# An antibody against a helix-turn-helix regulator

A surface of helices and loops sets a binder a mixed chemical problem. Greasy side chains lie beside charged and polar groups, and any water displaced from the latter has to be paid for. Here the target was a helix-turn-helix transcriptional regulator from Alphaproteobacteria, and the binder an antibody Fv.

Target: MSELERSQQPESGPARNEGDVTLSPRQTECLFWVQEGKSSRDIGVILGVSHRIVERHVFRACQKLGVKTRLQAVIRARTLGIISDPPRSDRRPRYT

Starting antibody: VH: EVQLQESGPSLVKPSQTLSLTCSVTGDSIDDVSWSWIRKFPGNKLEYMGYINFDGSTSYHPSLKSRISITRDTSKNQHYLQLSSVTTEDTATYYCANFALDYWGEGTLVTVSA VL: DIVLTQSPATLSVTPGDSVSLSCRASQSVGYGLHWYQQKSHESPRLLIKYAQMRQSGIPSRFSGSGSGTDFTLSINSVETEDFGMYFCQQNYLTPNTFGGGTKLEIK

In silico complex, binder last:
Amino acid sequence: MSELERSQQPESGPARNEGDVTLSPRQTECLFWVQEGKSSRDIGVILGVSHRIVERHVFRACQKLGVKTRLQAVIRARTLGIISDPPRSDRRPRYT
Amino acid sequence: EVQLQESGPSLVKPSQTLSLTCSVTGDSIDDVSWSWIRKFPGNKLEYMGYINFDGSTSYHPSLKSRISITRDTSKNQHYLQLSSVTTEDTATYYCANFALDYWGEGTLVTVSA
Amino acid sequence: DIVLTQSPATLSVTPGDSVSLSCRASQSVGYGLHWYQQKSHESPRLLIKYAQMRQSGIPSRFSGSGSGTDFTLSINSVETEDFGMYFCQQNYLTPNTFGGGTKLEIK
Repeated sequence: MSELERSQQPESGPARNEGDVTLSPRQTECLFWVQEGKSSRDIGVILGVSHRIVERHVFRACQKLGVKTRLQAVIRARTLGIISDPPRSDRRPRYT
Repeated sequence: EVQLQESGPSLVKPSQTLSLTCSVTGDSIDDVSWSWIRKFPGNKLEYMGYINFDGSTSYHPSLKSRISITRDTSKNQHYLQLSSVTTEDTATYYCANFALDYWGEGTLVTVSA
Repeated sequence: DIVLTQSPATLSVTPGDSVSLSCRASQSVGYGLHWYQQKSHESPRLLIKYAQMRQSGIPSRFSGSGSGTDFTLSINSVETEDFGMYFCQQNYLTPNTFGGGTKLEIK
């Protein structure tokens, strides 16, 4: 009987979605490039979309992760295992 | 999610222009760049070119004199035209987004007299 | 143009085997090397981006490694649904190019 409350009531706030957080493939890829130091315009060139679409993906990723900035989103996504650490052998940008 | 579907004639005669349409459905497709790729008999893939979201194009150098990629954003369609075809242009033609993570089903185009 | 050479051309295995597919670039492409699977009568499916970034929904038995000119796609414990063609693709330099493919088939 006690389990009906959990199934029927939304949990509070975006921050409580840690176990349920799922980013879209595009949101995940945008955060990977943010981690690599790319601007929204750079990411747009890489993905073939306008920088406004990139900014929307990052904004939605921030909402899903319960954070306010793209740096926080990267850190949170790494902590949750949604994206991996960048390659350690090279600190220079090498992607297009 | 995004879905792409190629359409057009499956048989084209040499020296004619091959014309294909890619229809896109799904989430917002404004501000997205689109690609055309073909797969020859023998499993060789060739990246033909793309149309940027701003309307500019980039083409494979070997095709530049014969290829045109255009779009109609009001119809969510983009188009491939390849002029002066020969039997060497026989292939399965795919449309895809620029990043190549969404692909159409592909359409076989045979160039034959 | 950057030439991507895939080897072997055909790889015959029994389900449960572990395999490695090679892709070699004629000049460095950094990490700008991507892997696709194409089964009969299907369109290419992106498996791995940027040499090692497995895409969402791709089983963990798939992994990618390498940088520069030498790249490997590894499949740990091949399953029956894994048979088909595998292509590498580079987008480091224009024009984008694909490898010639490796056919993974049942022994």

Every structure and outcome here was computed, so the effects on binding are presumably fair guesses, but none was measured. Numbering runs sequentially along each chain. Residues marked heavy or light are the antibody's, and the rest are the target's. Each round mutated the best design so far, the incumbent.

## The light framework and the heavy loops

Round 1 made light p.Lys49Thr, in the framework of a starting design that had no reliable docking position. It scored below the start. The variant was just as unsettled, leaving no contacts to explain the difference.

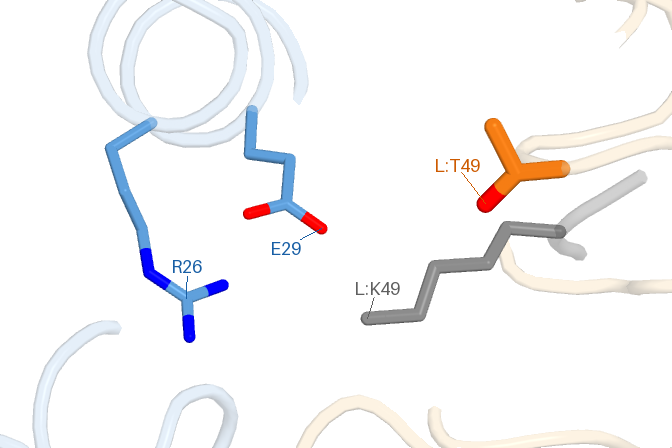
Light p.Lys49Thr near target Arg26 and Glu29, with the old side chain gray, the new one orange and the target blue. These views use one predicted model apiece and draw its polar contacts as dashes; the text counts only contacts that most of the models share.

Round 2 made heavy p.Phe98Lys in CDR-H3, again with no dependable contacts beforehand. The modelled interaction got stronger, and this became the incumbent. A pose emerged in which the lysine hydrogen-bonded to the Val45 backbone and lay against Gly48. Its long, amine-tipped chain probably reached a carbonyl that phenylalanine could not satisfy.

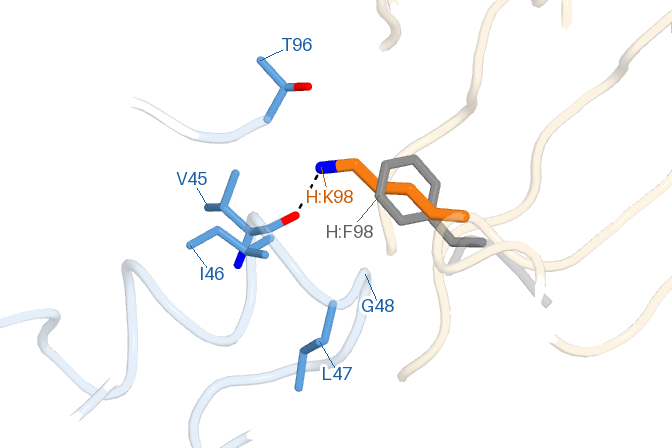
Heavy p.Phe98Lys with target Val45 through Gly48.

Round 3 paired heavy p.Ala99Ser with light p.Gly32Leu. The alanine had rested on Leu47, while the glycine only grazed Tyr95. The pair scored above the incumbent, and both were kept. The serine hydrogen-bonded to the Leu47 backbone, and the leucine covered Trp33 and Pro93. Either the polar bond or the buried hydrophobic surface could have been responsible.

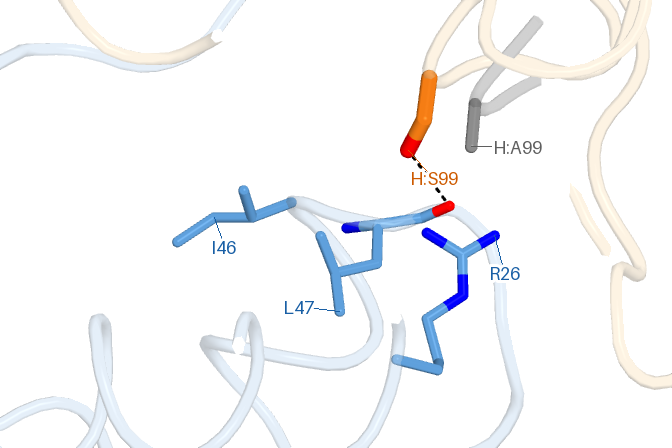
Heavy p.Ala99Ser with target Arg26, Ile46 and Leu47.

Round 4 tried heavy p.Val32Ile in CDR-H1, where valine touched Val49 and shared a backbone hydrogen bond with Gly48. The modelled interaction weakened. Isoleucine lost that bond and only skimmed both residues, perhaps because extra bulk beside its branch point pushed the backbones apart.

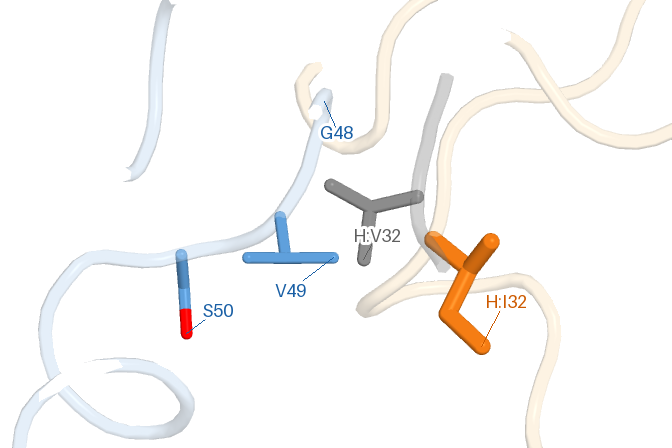
Heavy p.Val32Ile with target Gly48, Val49 and Ser50.

## Around Phe32 and Trp33

Round 5 combined light p.Met53Asn and light p.Thr94Leu. The methionine had leaned on Phe32, and the threonine had brushed Thr96. This scored below the incumbent. Neither replacement kept a steady contact. Short, polar asparagine seemed a poor cover for an aromatic ring, though its effect was not isolated.

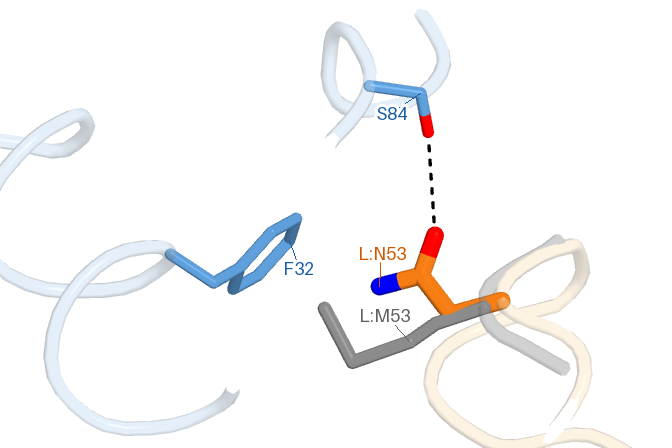
Light p.Met53Asn with target Phe32 and Ser84.

Round 6 made light p.Tyr50Arg in CDR-L2. The tyrosine had hydrogen-bonded to Glu29 and Trp33 and packed against both, as well as Phe32. The modelled interaction got weaker. Arginine formed a salt bridge with Glu29 and still touched the rings, but the bond to Trp33 went, as did light Met53's contact with Phe32. The charge pair apparently could not replace tyrosine's combination of ring and hydroxyl.

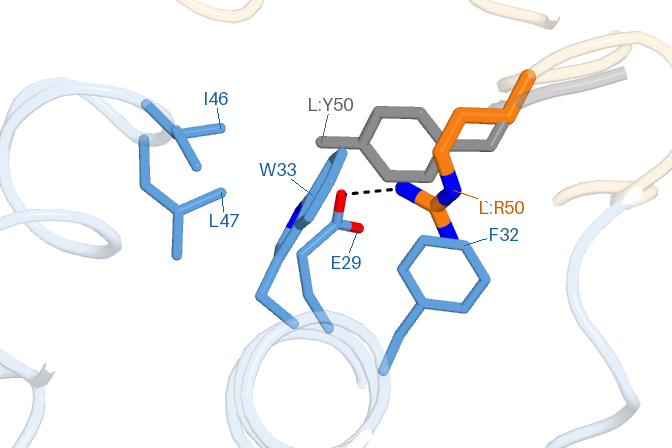
Light p.Tyr50Arg with target Glu29, Phe32, Trp33, Ile46 and Leu47.

## Along Gly48 and its neighbours

Round 7 returned to the valine that met Gly48 and Val49, with heavy p.Val32Leu. It scored level with the incumbent and was not adopted. Leucine preserved the backbone bond and touched Val49 and Ser50. Since it branches farther out than isoleucine, shape probably mattered more here than size.

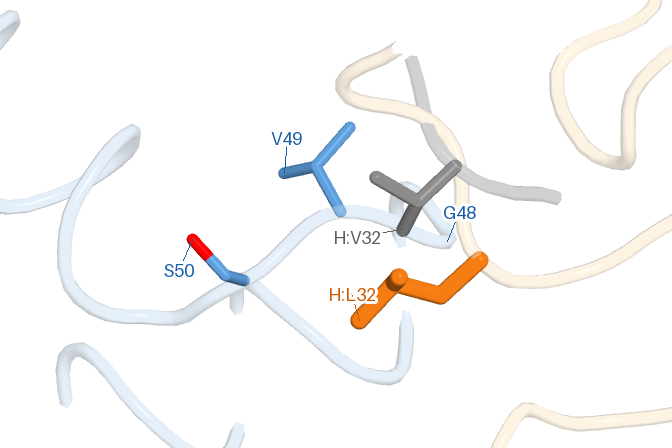
Heavy p.Val32Leu with target Gly48, Val49 and Ser50.

Round 8 joined heavy p.Val32Ile to heavy p.Lys98Tyr, changing residues bonded to the backbones of Gly48 and Val45, respectively. The result scored below the incumbent. Both bonds disappeared, although tyrosine lay against Leu47 and Gly48. The isoleucine had already cost something alone, so tyrosine's share was uncertain.

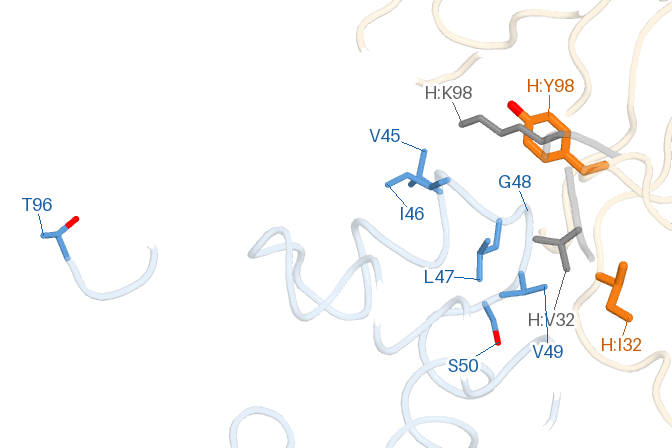
Heavy p.Val32Ile and p.Lys98Tyr with target Val45 through Ser50.

In round 9, heavy p.Asp30Phe replaced an aspartate that sat against Ile53. The modelled interaction became weaker. The ring left Ile53 and scarcely reached Arg52, which suggested that it added greasy surface with nowhere to bury it.

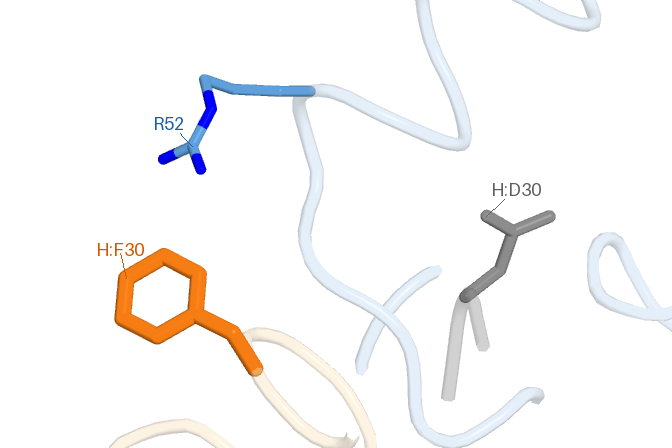
Heavy p.Asp30Phe near target Arg52, with the old binder laid onto the new pose.

## The target's tail and the heavy loops

Round 10 made light p.Leu32Gly and light p.Tyr92Arg. Both old residues had touched Pro93, and the leucine also covered Trp33. The variant scored below the incumbent. Arginine ran along Pro93 to Tyr95 and bonded to the Arg94 backbone, but glycine abandoned Trp33, and light Tyr50 lost its bond there and its contact with Phe32. Gains on the tail may not have repaid losses on the helix.

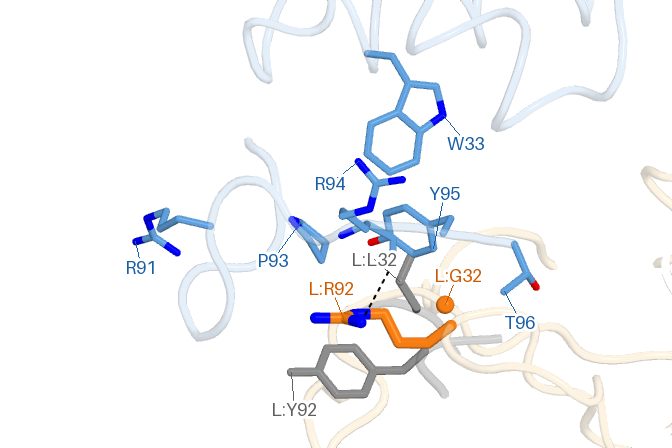
Light p.Leu32Gly and p.Tyr92Arg with target Trp33, Arg91 and Pro93 through Thr96.

Round 11 brought light p.Ala51Tyr together with light p.Asn96Thr. The alanine had just reached Pro87, and the asparagine had hydrogen-bonded to Thr96. The modelled interaction weakened. Neither new residue held a contact, and light Gln52 and light Tyr31 came off Pro87 and Pro86, respectively. Crowding by the new ring or loss of the bond might have explained it.

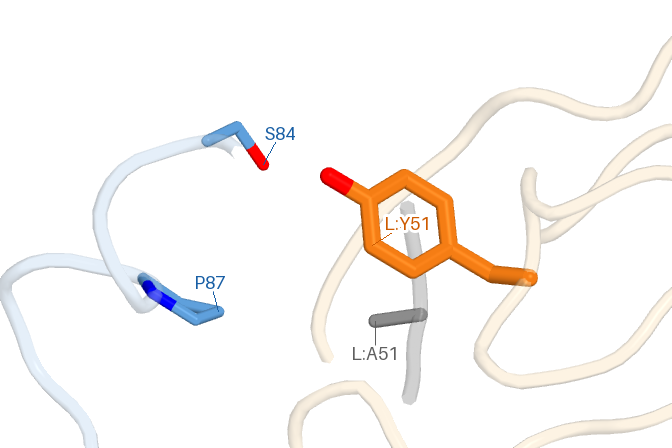
Light p.Ala51Tyr with target Ser84 and Pro87.

Round 12 tested heavy p.Ser33Asp, where serine lay against Gly48, backbone bonded to backbone. It scored below the incumbent. Those contacts survived and others appeared, so they did not explain the result. Desolvating an unpaired carboxylate was one possible cost.

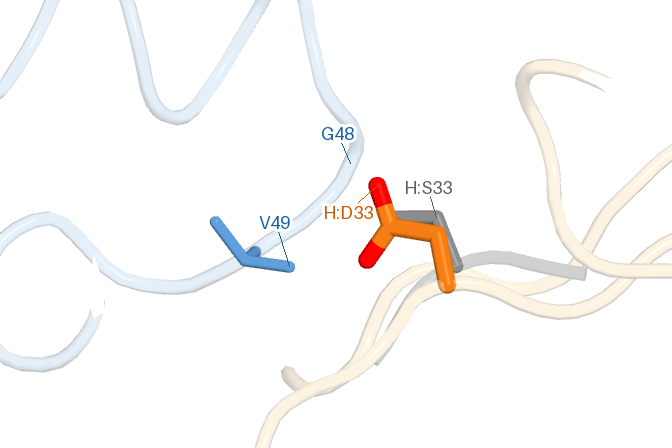
Heavy p.Ser33Asp with target Gly48 and Val49.

Round 13 combined heavy p.Lys98Ser with light p.Thr94Val. The lysine had engaged Val45 and Gly48, whereas the threonine barely met Thr96. The modelled interaction got much weaker, and no reliable pose remained. Serine was probably too short to reach Val45. That fitted round 2, although the accompanying valine could not be cleared.

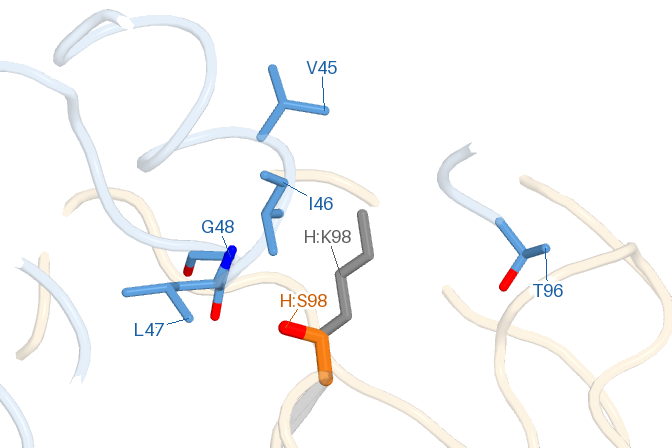
Heavy p.Lys98Ser near target Val45 through Gly48, with the variant laid onto the earlier design's pose.

## The prolines and the nearby helix

Round 14 made light p.Tyr92Phe, removing the hydroxyl from a ring that rested on Pro93. It scored below the incumbent. Phenylalanine kept the same contact, leaving no evident reason.

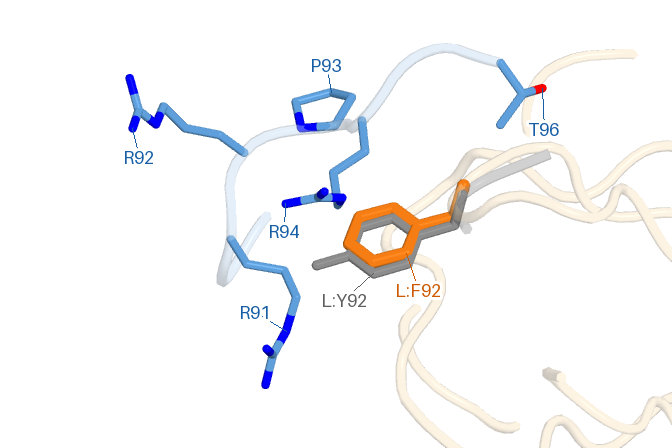
Light p.Tyr92Phe with target Arg91 through Arg94 and Thr96.

Round 15 paired light p.Leu32Phe with light p.Gln52Tyr. The leucine had covered Trp33 and Pro93, while the glutamine touched Pro87 and bonded to the Asp85 backbone. The modelled interaction grew weaker. The new rings kept only Trp33 and Pro87, and light Tyr31 parted from Glu36. Added bulk apparently failed to compensate for the lost contacts.

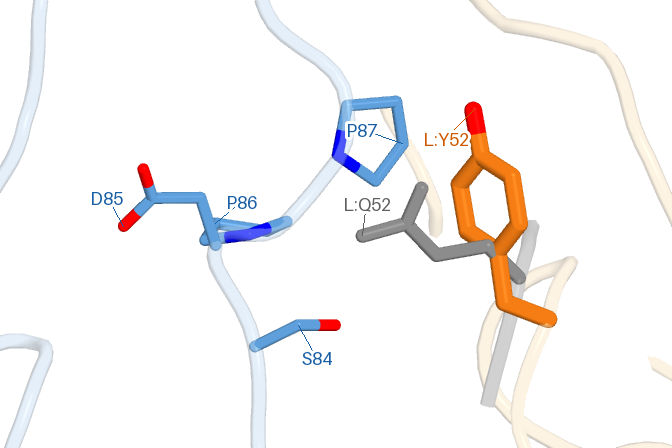
Light p.Gln52Tyr with target Ser84 through Pro87.

Round 16 made light p.Tyr31Phe in CDR-L1. The tyrosine had touched Phe32, Trp33, Glu36, Pro86, Pro87 and Pro93, and hydrogen-bonded to Glu36. The variant scored far above the incumbent and replaced it. The pose shifted: phenylalanine kept Phe32, Trp33, Pro86 and Pro87 but released Glu36, and light residues 31, 32 and 92 all left Pro93. Without its hydroxyl, the ring may have settled better into this hydrophobic patch.

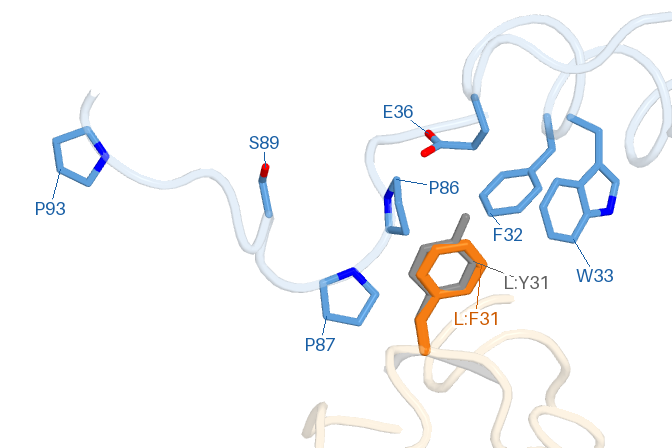
Light p.Tyr31Phe with target Phe32, Trp33, Glu36, Pro86, Pro87 and Pro93.

## Within CDR-H1

Round 17 made heavy p.Ile29Phe at a position with no lasting target contact. The modelled interaction got weaker. Phenylalanine made no contact either, but the pose moved and heavy Ser33 gained a bond to the Gly48 backbone. The cause was unclear, though the larger ring may have reshaped the loop.

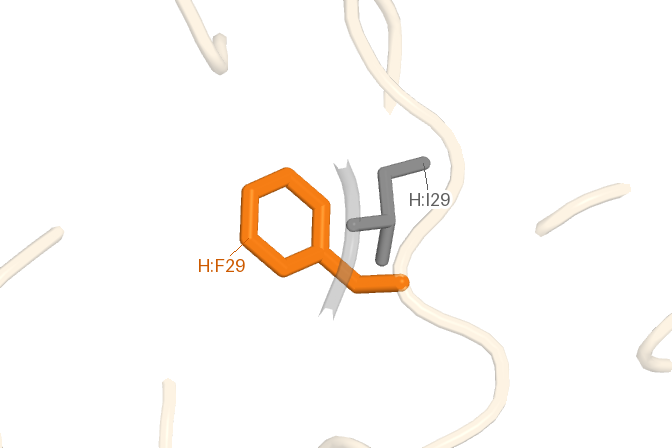
Heavy p.Ile29Phe, with no target residue close enough to draw.

## What the target wanted

The best design came from round 16 and carried heavy p.Phe98Lys, heavy p.Ala99Ser, light p.Gly32Leu and light p.Tyr31Phe. It scored far above the start, with a moderately confident predicted interface.

Final antibody: VH: EVQLQESGPSLVKPSQTLSLTCSVTGDSIDDVSWSWIRKFPGNKLEYMGYINFDGSTSYHPSLKSRISITRDTSKNQHYLQLSSVTTEDTATYYCANKSLDYWGEGTLVTVSA VL: DIVLTQSPATLSVTPGDSVSLSCRASQSVGFLLHWYQQKSHESPRLLIKYAQMRQSGIPSRFSGSGSGTDFTLSINSVETEDFGMYFCQQNYLTPNTFGGGTKLEIK

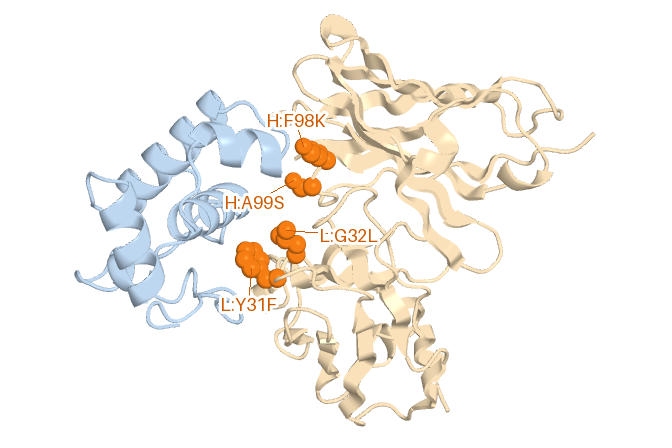
The final complex, with the target pale blue, the antibody pale orange and the side chains changed from the start as orange spheres.

From Val45 to Gly48, the predictions favored partners for the target's backbone: a long donor at heavy 98, serine at heavy 99, and main-chain bonds from heavy 32 and 33. Valine or leucine suited heavy 32, and neutral serine suited heavy 33.

Around Phe32, Trp33, Pro86 and Pro87, they favored hydrophobic cover, most clearly phenylalanine at light 31, with light Leu32 and light Met53 alongside. Light Tyr50 supplied both a ring and hydrogen bonds, and light Gln52 reached the Asp85 backbone. Salt bridges joined light Lys49 to Glu29, and heavy Asp31 and heavy Asp101 to Arg26, though like charges also lay close.

The predictions argued against isoleucine at heavy 32, aspartate at heavy 33, arginine at light 50, phenylalanine at light 92 or heavy 29 and 30, and giving up the lysine at heavy 98. They favored a close fit on the helix and the nearby backbone over extra contacts with the far end of the target's tail.